Engineer: The surface this binder covers is a helix and the neighbouring strand of a bacterial helix-turn-helix domain-containing protein. The binder is an 81-residue miniprotein.

The target sequence is: MNLGDIGTYIRERRRVLGITLKDLAELSGIGINTLNKIELGQANPTFRILMELFDVLGLEMSLSPKRTDVMKGPES

The starting binder is: MPRIILENVSIDEALRRLREILEAFEKNKGVKSLRLEVELESGKRYTFDITKESVKVRSSTMRVTFPFQLLKSLLEADANQ

Predicted complex (target, then binder):
Amino acid sequence: MNLGDIGTYIRERRRVLGITLKDLAELSGIGINTLNKIELGQANPTFRILMELFDVLGLEMSLSPKRTDVMKGPES
Amino acid sequence: MPRIILENVSIDEALRRLREILEAFEKNKGVKSLRLEVELESGKRYTFDITKESVKVRSSTMRVTFPFQLLKSLLEADANQ
């Protein structure tokens, strides 16, 4: 899993746990608009934000080196 | 393996110290691995098992491995907050 995919993984984990985005915001202390952008891949979360999300969601994973940005087609 | 222990630190201090530790570790060619243990003022505890290739971060609830350079870049973003 690379960093660019982490927003999708966070959303999927949240939905498996059966909690809303509002619930996640309350549990993590992160603003709901920030969380929404993170899940949609529209924000680059800081390490602090990621650690809060990892703790709240109980994540276990290995992030891969950034090599797939070239393979994702162009962004504007 | 060297160990660094931070006890009862704020999250801001922990992040600052982590960034400094990774930077110094990267420059020190004689040290192959390092363990950092952090206890936050909140009581949360983290262990970082650091090598030149990766950093394994764990707590009571999570376990995530970062490539070394990815973690460095994420911490640079925090420093600019």
């Amino acid at each position: 899993m690379n960093l660019g995919d982490i927003g999708t993984y966070i959303r999927e984990r949240r939905r498996v746990l059966g909690i809303t985005l509002k619930d996640l915001a309350e549990l993590s202390g992160i603003g709901i608009n920030t969380l929404n952008k993170i899940e949609l891949g529209q924000a680059n979360p800081t390490f602090r934000i990621l650690m809060e999300l990892f703790d709240v969601l109980g994540l276990e994973m290995s992030l891969s080196p950034k090599r797939t940005d070239v393979m994702k087609g162009p962004e504007s | 393996m060297p160990r660094i222990i931070l006890e009862n630190v704020s999250i801001d201090e922990a992040l600052r110290r982590l960034r400094e530790i990774l930077e110094a570790f990267e420059k020190n060619k004689g040290v192959k691995s390092l363990r950092l243990e952090v206890e936050l003022e909140s009581g949360k505890r983290y262990t970082f098992d650091i090598t030149k290739e990766s950093v394994k971060v764990r707590s009571s609830t999570m376990r995530v491995t970062f490539p070394f350079q990815l973690l460095k870049s994420l911490l640079e973003a925090d420093a600019n907050q």

Analyst: That surface mixes hydrophobic target residues, including F47, M51, F54 and L63, with the charged R48, E52 and D55. All the structures and binding effects here come from computation, not measurement. Each variant is built on the best design so far, the incumbent, and compared with it.

Engineer: Where does the K44->R variant, in the binder's third strand, land relative to the incumbent?

Analyst: On par, as predicted. Lysine forms a salt bridge with target E52, and arginine keeps it while also reaching target D55. Either positive side chain seems to suit this acidic patch, and the extra reach brings no clear gain. K44 stays.

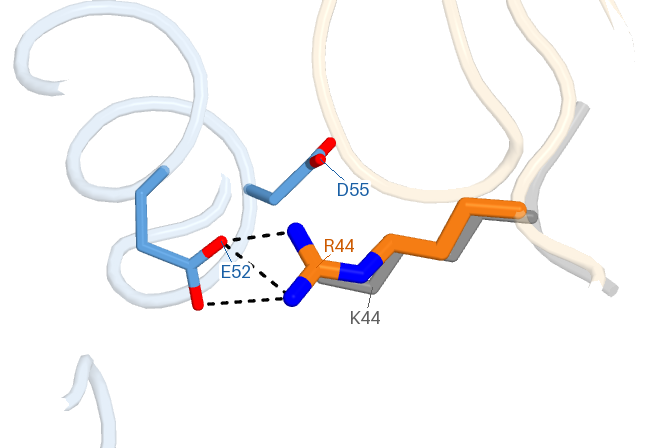
K44->R beside target E52 and D55, with the old side chain gray, the new one orange and target residues blue. These views use one predicted model apiece and draw its polar contacts as dashes; the text follows the consensus of the predictions, so the two can differ.

Engineer: What does D12->A, in the binder's first helix, do to affinity?

Analyst: It leaves predicted affinity about where it is. Alanine gives up aspartate's salt bridge to target R48 and makes no lasting contact instead. That ion pair may be worth little here, as is common where water competes for the charges. The incumbent keeps D12.

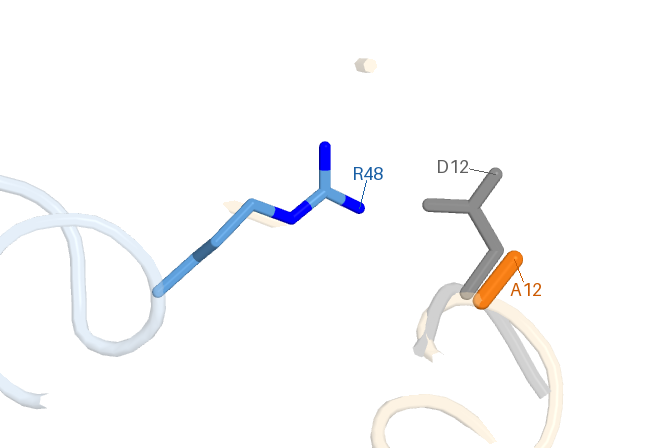
D12->A beside target R48.

Engineer: What would you expect from T61->Y, in the binder's loop before the fifth strand?

Analyst: Expect roughly unchanged binding. Threonine hydrogen-bonds to both the side chain and backbone of target D55, whereas tyrosine rests against that residue. The new packing may offset the lost bonds. T61 remains.

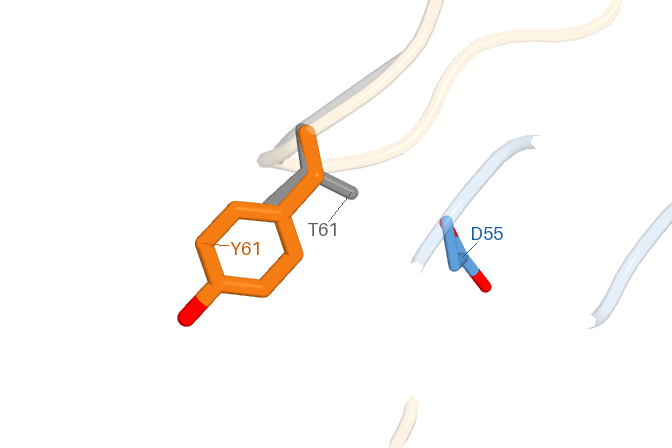
T61->Y beside target D55.

Engineer: True or false: L70->K, in the binder's second helix, would cost it some binding.

Analyst: True, binding is predicted to drop. Leucine nestles against target L3 and L63, while lysine leaves both and touches target M1. A charged side chain is probably a poor replacement in this hydrophobic cluster, so L70 is kept.

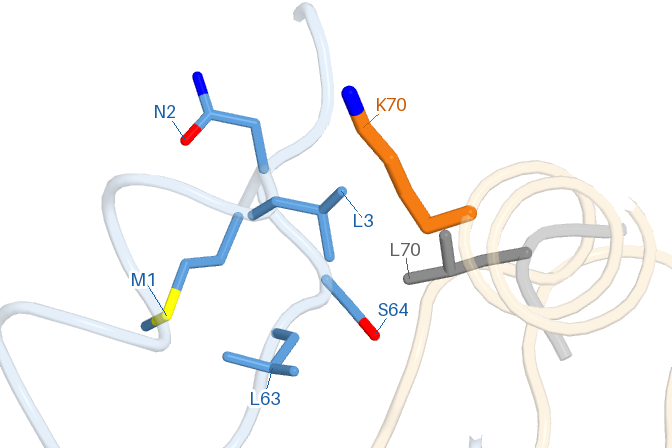
L70->K with target M1, L3 and L63.

Engineer: After I11->L, in its first helix, how well does the binder bind?

Analyst: Probably about as well as before, by prediction. Isoleucine lies against target R48, and leucine only grazes target R48 and M51. Binder L18 also loses touch with target F47, and binder V57 and M62 with target M51. Those contacts apparently count for little. The substitution is dropped.

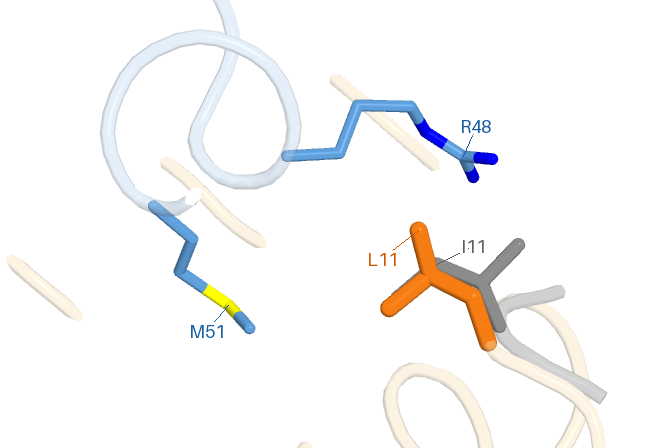
I11->L near target R48 and M51.

Engineer: With R63->P, in the binder's fifth strand, is binding tightened or loosened?

Analyst: Greatly loosened in the prediction, which can no longer place the binder reliably. R63 pairs its backbone with target L59 and M61 and forms a salt bridge with target E60. Proline has no amide hydrogen to donate and fits strands poorly, so it likely disrupts the pairing between the chains. R63 stays.

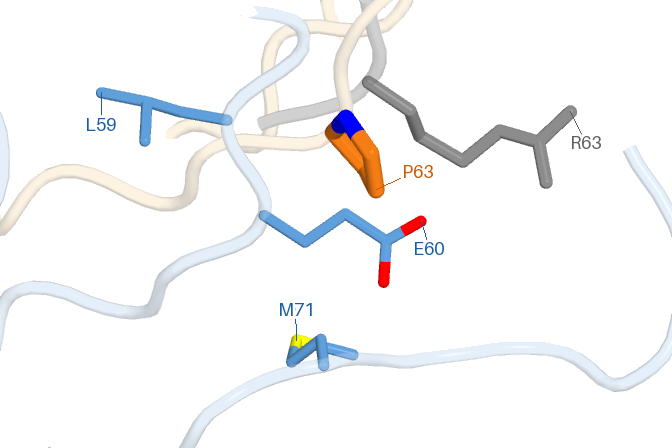
R63->P near target L59 and E60.

Engineer: Where does L74->V, in the binder's second helix, land?

Analyst: Level with the incumbent, as computed. Leucine touches target F47 and L50, and the shorter valine reaches only F47. The contact with L50 looks dispensable, but nothing is gained, and L74 remains.

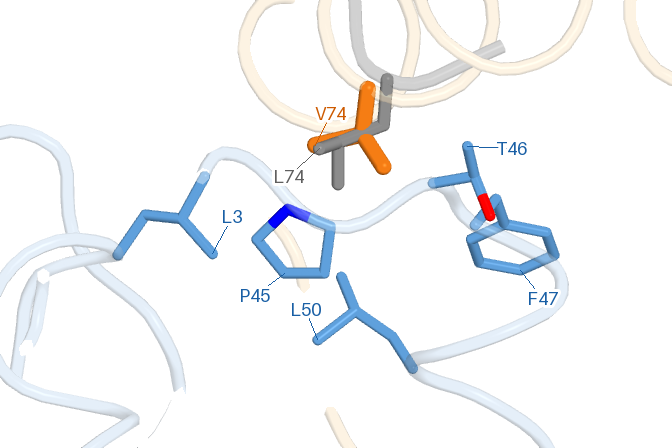
L74->V near target F47 and L50.

Engineer: What do S60->E and S73->E together do to affinity?

Analyst: They raise predicted affinity, and both enter the incumbent. Binder position 60 is in a loop and 73 is in the second helix. Neither holds a persistent contact with the target before or after, and binder F48 loses its contact with target F47. These contacts don't explain the gain, and neither substitution can be credited alone.

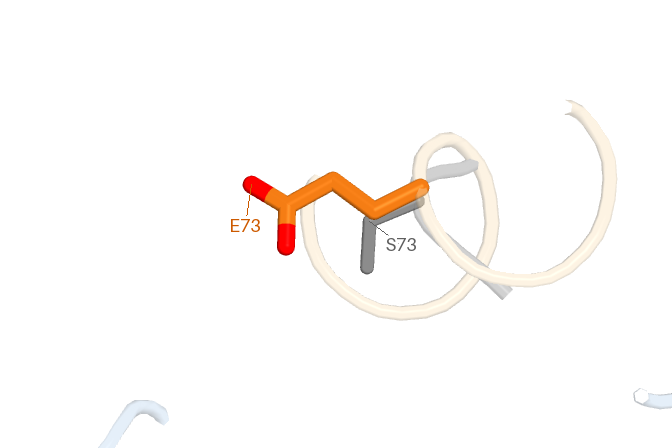
S73->E, with no target residue close enough to be drawn.

Engineer: What would you expect from I11->E in the binder?

Analyst: Expect stronger binding, probably. Where isoleucine simply lies against target R48, glutamate forms a salt bridge with it. Since leucine here makes no difference, complementing the arginine's charge seems more useful than reshaping a hydrophobic group. E11 is carried forward.

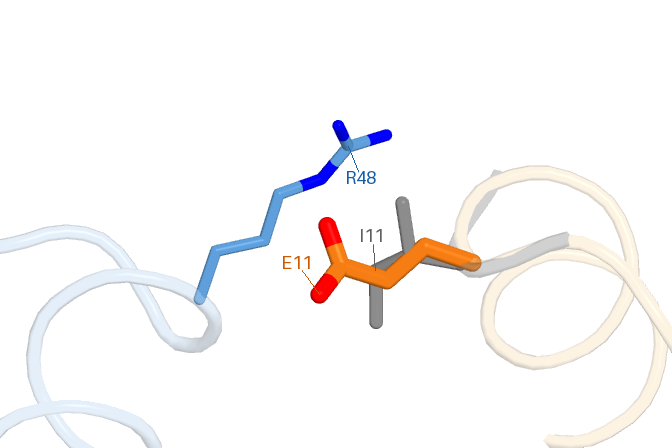
I11->E beside target R48.

Engineer: True or false: D12->A with E73->K would cost the binder some binding.

Analyst: True, and the predicted loss is large. Binder D12 loses its salt bridge to target R48. Binder E73, which in the current incumbent's model bridges to target K66, becomes a lysine that makes no lasting contact and could repel K66. The earlier tolerance of D12->A points toward the charge reversal, but the background has changed and E73->K is not tried alone. Neither is kept.

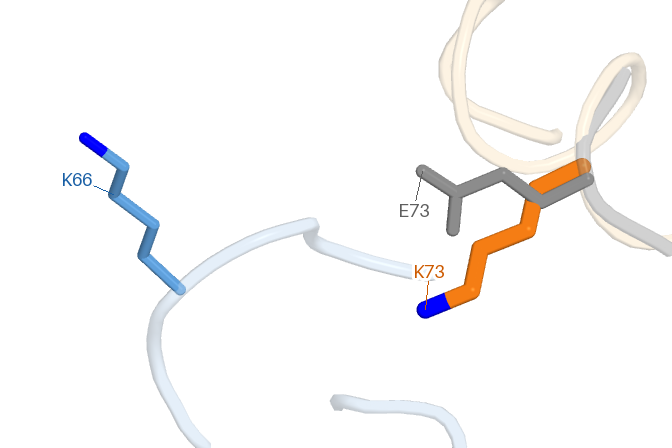
E73->K near target K66.

Engineer: After P67->W, in its fifth strand, how well does the binder bind?

Analyst: Less well, the prediction says. Proline sits against target L63, S64 and P65. Tryptophan keeps S64 and P65, reaches target G73 and P74, and makes a backbone hydrogen bond with target L63. Binder L70 gains contacts too, though binder E73 loses its bridge to target K66. The added contacts don't account for a loss; perhaps proline's rigidity helps shape the strand's end. P67 stays.

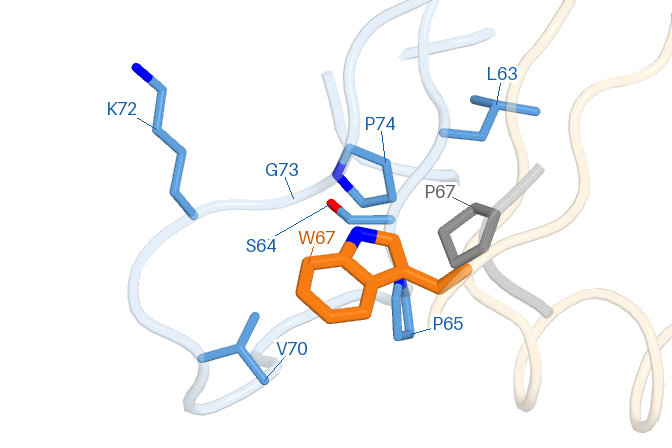
P67->W with target L63, S64, P65, G73 and P74.

Engineer: With L15->W, in the binder's first helix, is binding tightened or loosened?

Analyst: Tightened, by the look of the prediction. Leucine touches target F47 and R48, and tryptophan extends to target M51 as well. Its broad ring plausibly covers more of this helix face. The gain comes even though binder E73 loses its bridge to target K66 and binder D78 loses its contacts with target F47. W15 joins the incumbent.

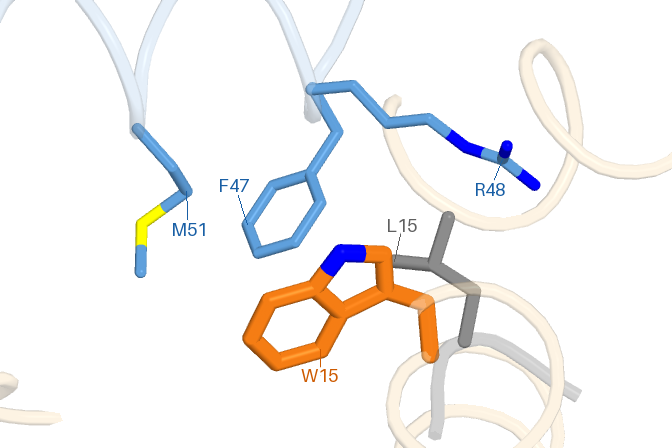
L15->W against target F47, R48 and M51.

Engineer: Where does the variant with T61->L and V64->F land?

Analyst: Far below the incumbent in predicted binding, with no dependable placement on the target. In the incumbent, binder T61 hydrogen-bonds to the backbone of target D55, and V64, in the fifth strand, fits against target F54, M61 and L63. Leucine cannot make that side-chain bond, and phenylalanine may be too bulky for valine's space. The earlier tolerance of tyrosine at 61 makes crowding the likelier cause, though unproven. Both are dropped.

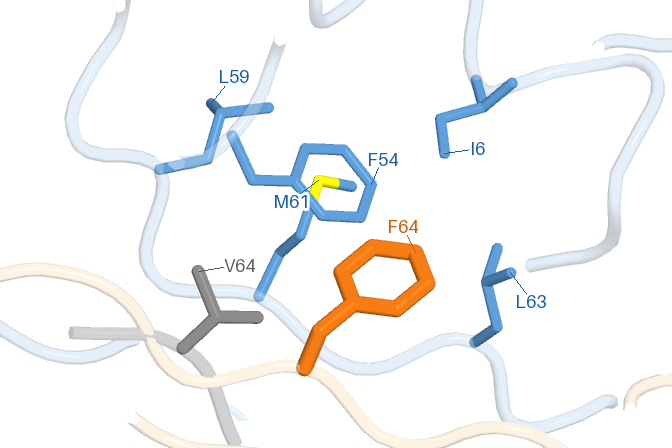
V64->F among target F54, M61 and L63.

Engineer: What do M62->D and F66->I together do to affinity?

Analyst: They reduce predicted affinity sharply, and the binder's position again becomes uncertain. Its loop residue M62 lies across target M51, F54, D55 and G58, and its strand residue F66 meets target F54 and L63. Aspartate would bring negative charge to a largely hydrophobic spot beside target D55, while isoleucine removes an aromatic ring. Either could hurt, and neither is kept.

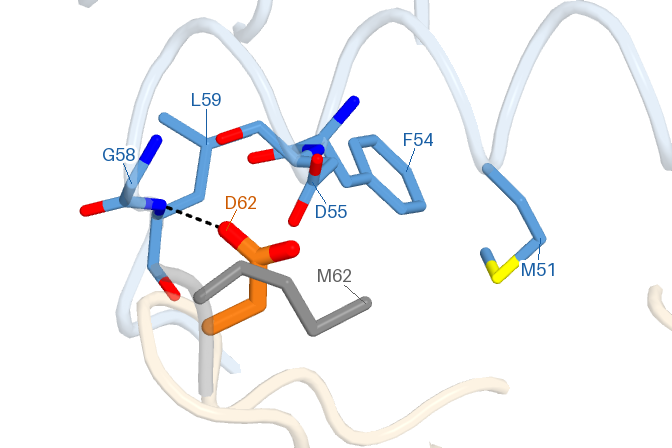
M62->D near target M51, F54, D55 and G58.

Engineer: What would you expect from W15->L with L71->A?

Analyst: Expect much weaker binding. Returning binder position 15 to leucine gives up target M51, and alanine at 71, in the second helix, no longer reaches target F47. Binder V64 also loses target L63, while binder D78 gains target T46. Undoing the tryptophan's gain accounts for some of the drop, and its size suggests that uncovering F47 adds to it. W15 and L71 stay.

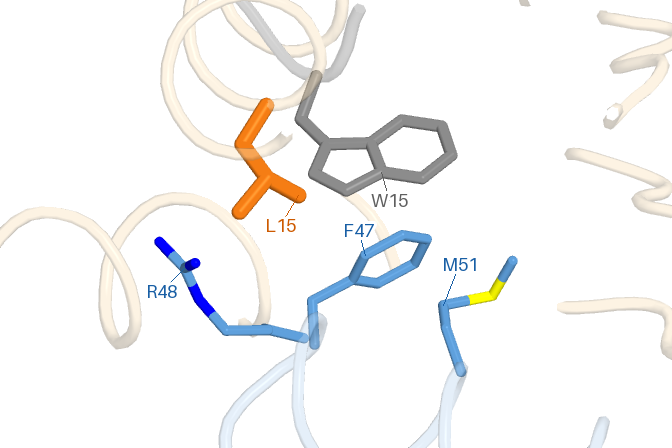
W15->L beside target F47, R48 and M51.

Engineer: True or false: M1->P, at the binder's N-terminus, would cost it some binding.

Analyst: False; it is predicted to gain binding, and P1 enters the incumbent. Neither methionine nor proline stays in touch with the target, so the contacts offer no explanation.

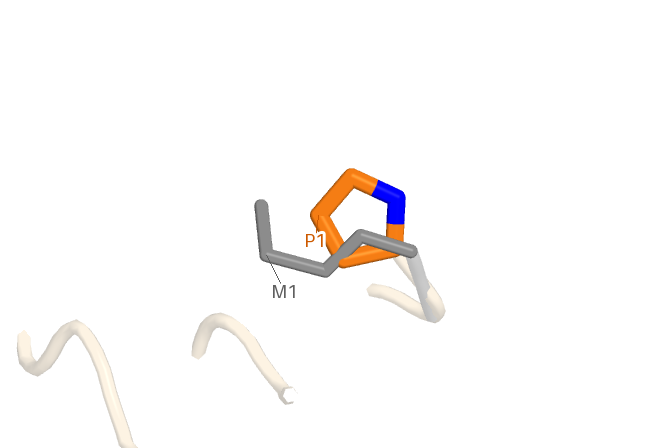
M1->P, with no target residue near enough to be drawn.

Engineer: After L18->A and D78->Q, how well does the binder bind?

Analyst: About as well as before, according to the prediction. Binder L18, in the first helix, only brushes target F47, so alanine has little contact to lose. Binder D78, in the second helix, now has a salt bridge with target R48, which glutamine trades for hydrogen bonds to the backbone of target F47 and R48. Binder E11 gains packing against that arginine as W15 loses it. These exchanges may balance out, and the incumbent stands.

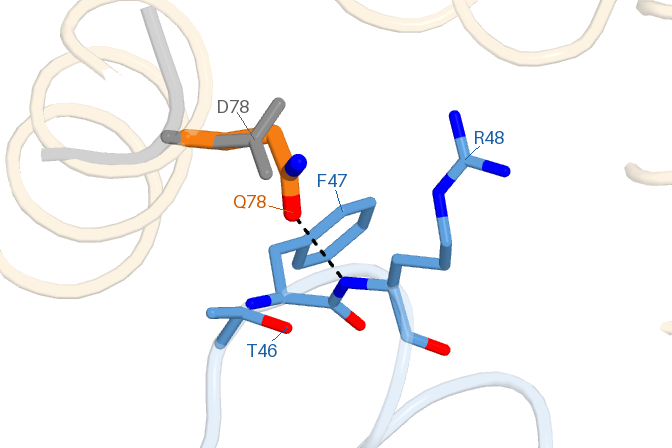
D78->Q near target T46, F47 and R48.

Engineer: With F66->I alone, is binding tightened or loosened?

Analyst: Loosened, as modelled. Isoleucine keeps target L63 but loses target F54, suggesting that the aromatic ring's reach matters. Binder M62 and V64 pick up target L59, and V64 loses target L63. The drop is milder than when M62->D accompanies it, hinting that the aspartate does harm of its own. F66 is retained.

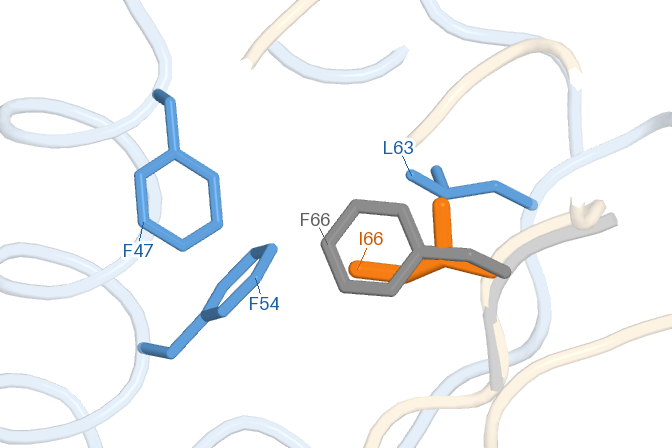
F66->I with target F47, F54 and L63.

Engineer: Where does Y46->R, in the binder's third strand, land?

Analyst: Below the incumbent, by prediction. Tyrosine lies against target M51 and D55 and hydrogen-bonds to D55. Arginine still touches M51 and forms a salt bridge with D55, but that apparently cannot replace a rigid ring that both packs and bonds. Y46 stays.

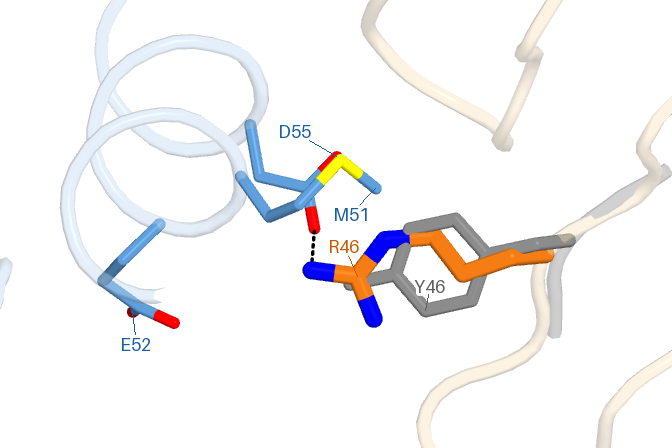
Y46->R beside target M51, E52 and D55.

Engineer: Which design comes out best overall?

Analyst: The one carrying M1->P, I11->E, L15->W, S60->E and S73->E. It is predicted to bind far better than the starting binder, with a confidently modelled interface.

Its sequence is: PPRIILENVSEDEAWRRLREILEAFEKNKGVKSLRLEVELESGKRYTFDITKESVKVRSETMRVTFPFQLLKELLEADANQ

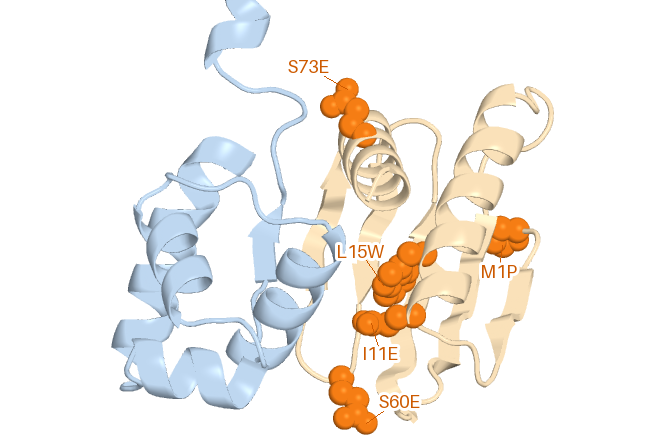
The whole final complex, with the target pale blue, the binder pale orange and the side chains that differ from the start as orange spheres.

Engineer: What does this target want from a binder?

Analyst: The predictions favor an intact strand pairing, with the backbone of binder R63 and T65 bonded to target L59, M61 and L63. Around it they favor hydrophobic side chains on the binder: M62, a compact V64 and an aromatic F66 over target F54, P67 at the strand's end, and L70 against target L3 and L63. On the target's helix, they favor a large aromatic at binder position 15 spanning target F47, R48 and M51, leucines such as binder L71 covering target F47, and binder Y46 meeting target M51 and D55.

Acidic binder residues suit the surroundings of target R48, and a basic one at binder position 44 suits target E52. Individual salt bridges seem less dependable, though: those of binder E11 and E73 do not persist in the final model. The predictions argue against proline at binder position 63, charge in the hydrophobic patch, a positive charge at 46, tryptophan at 67 and loss of the ring at 66. Judging only from paired substitutions, they also discourage extra bulk at 64 and lysine at 73.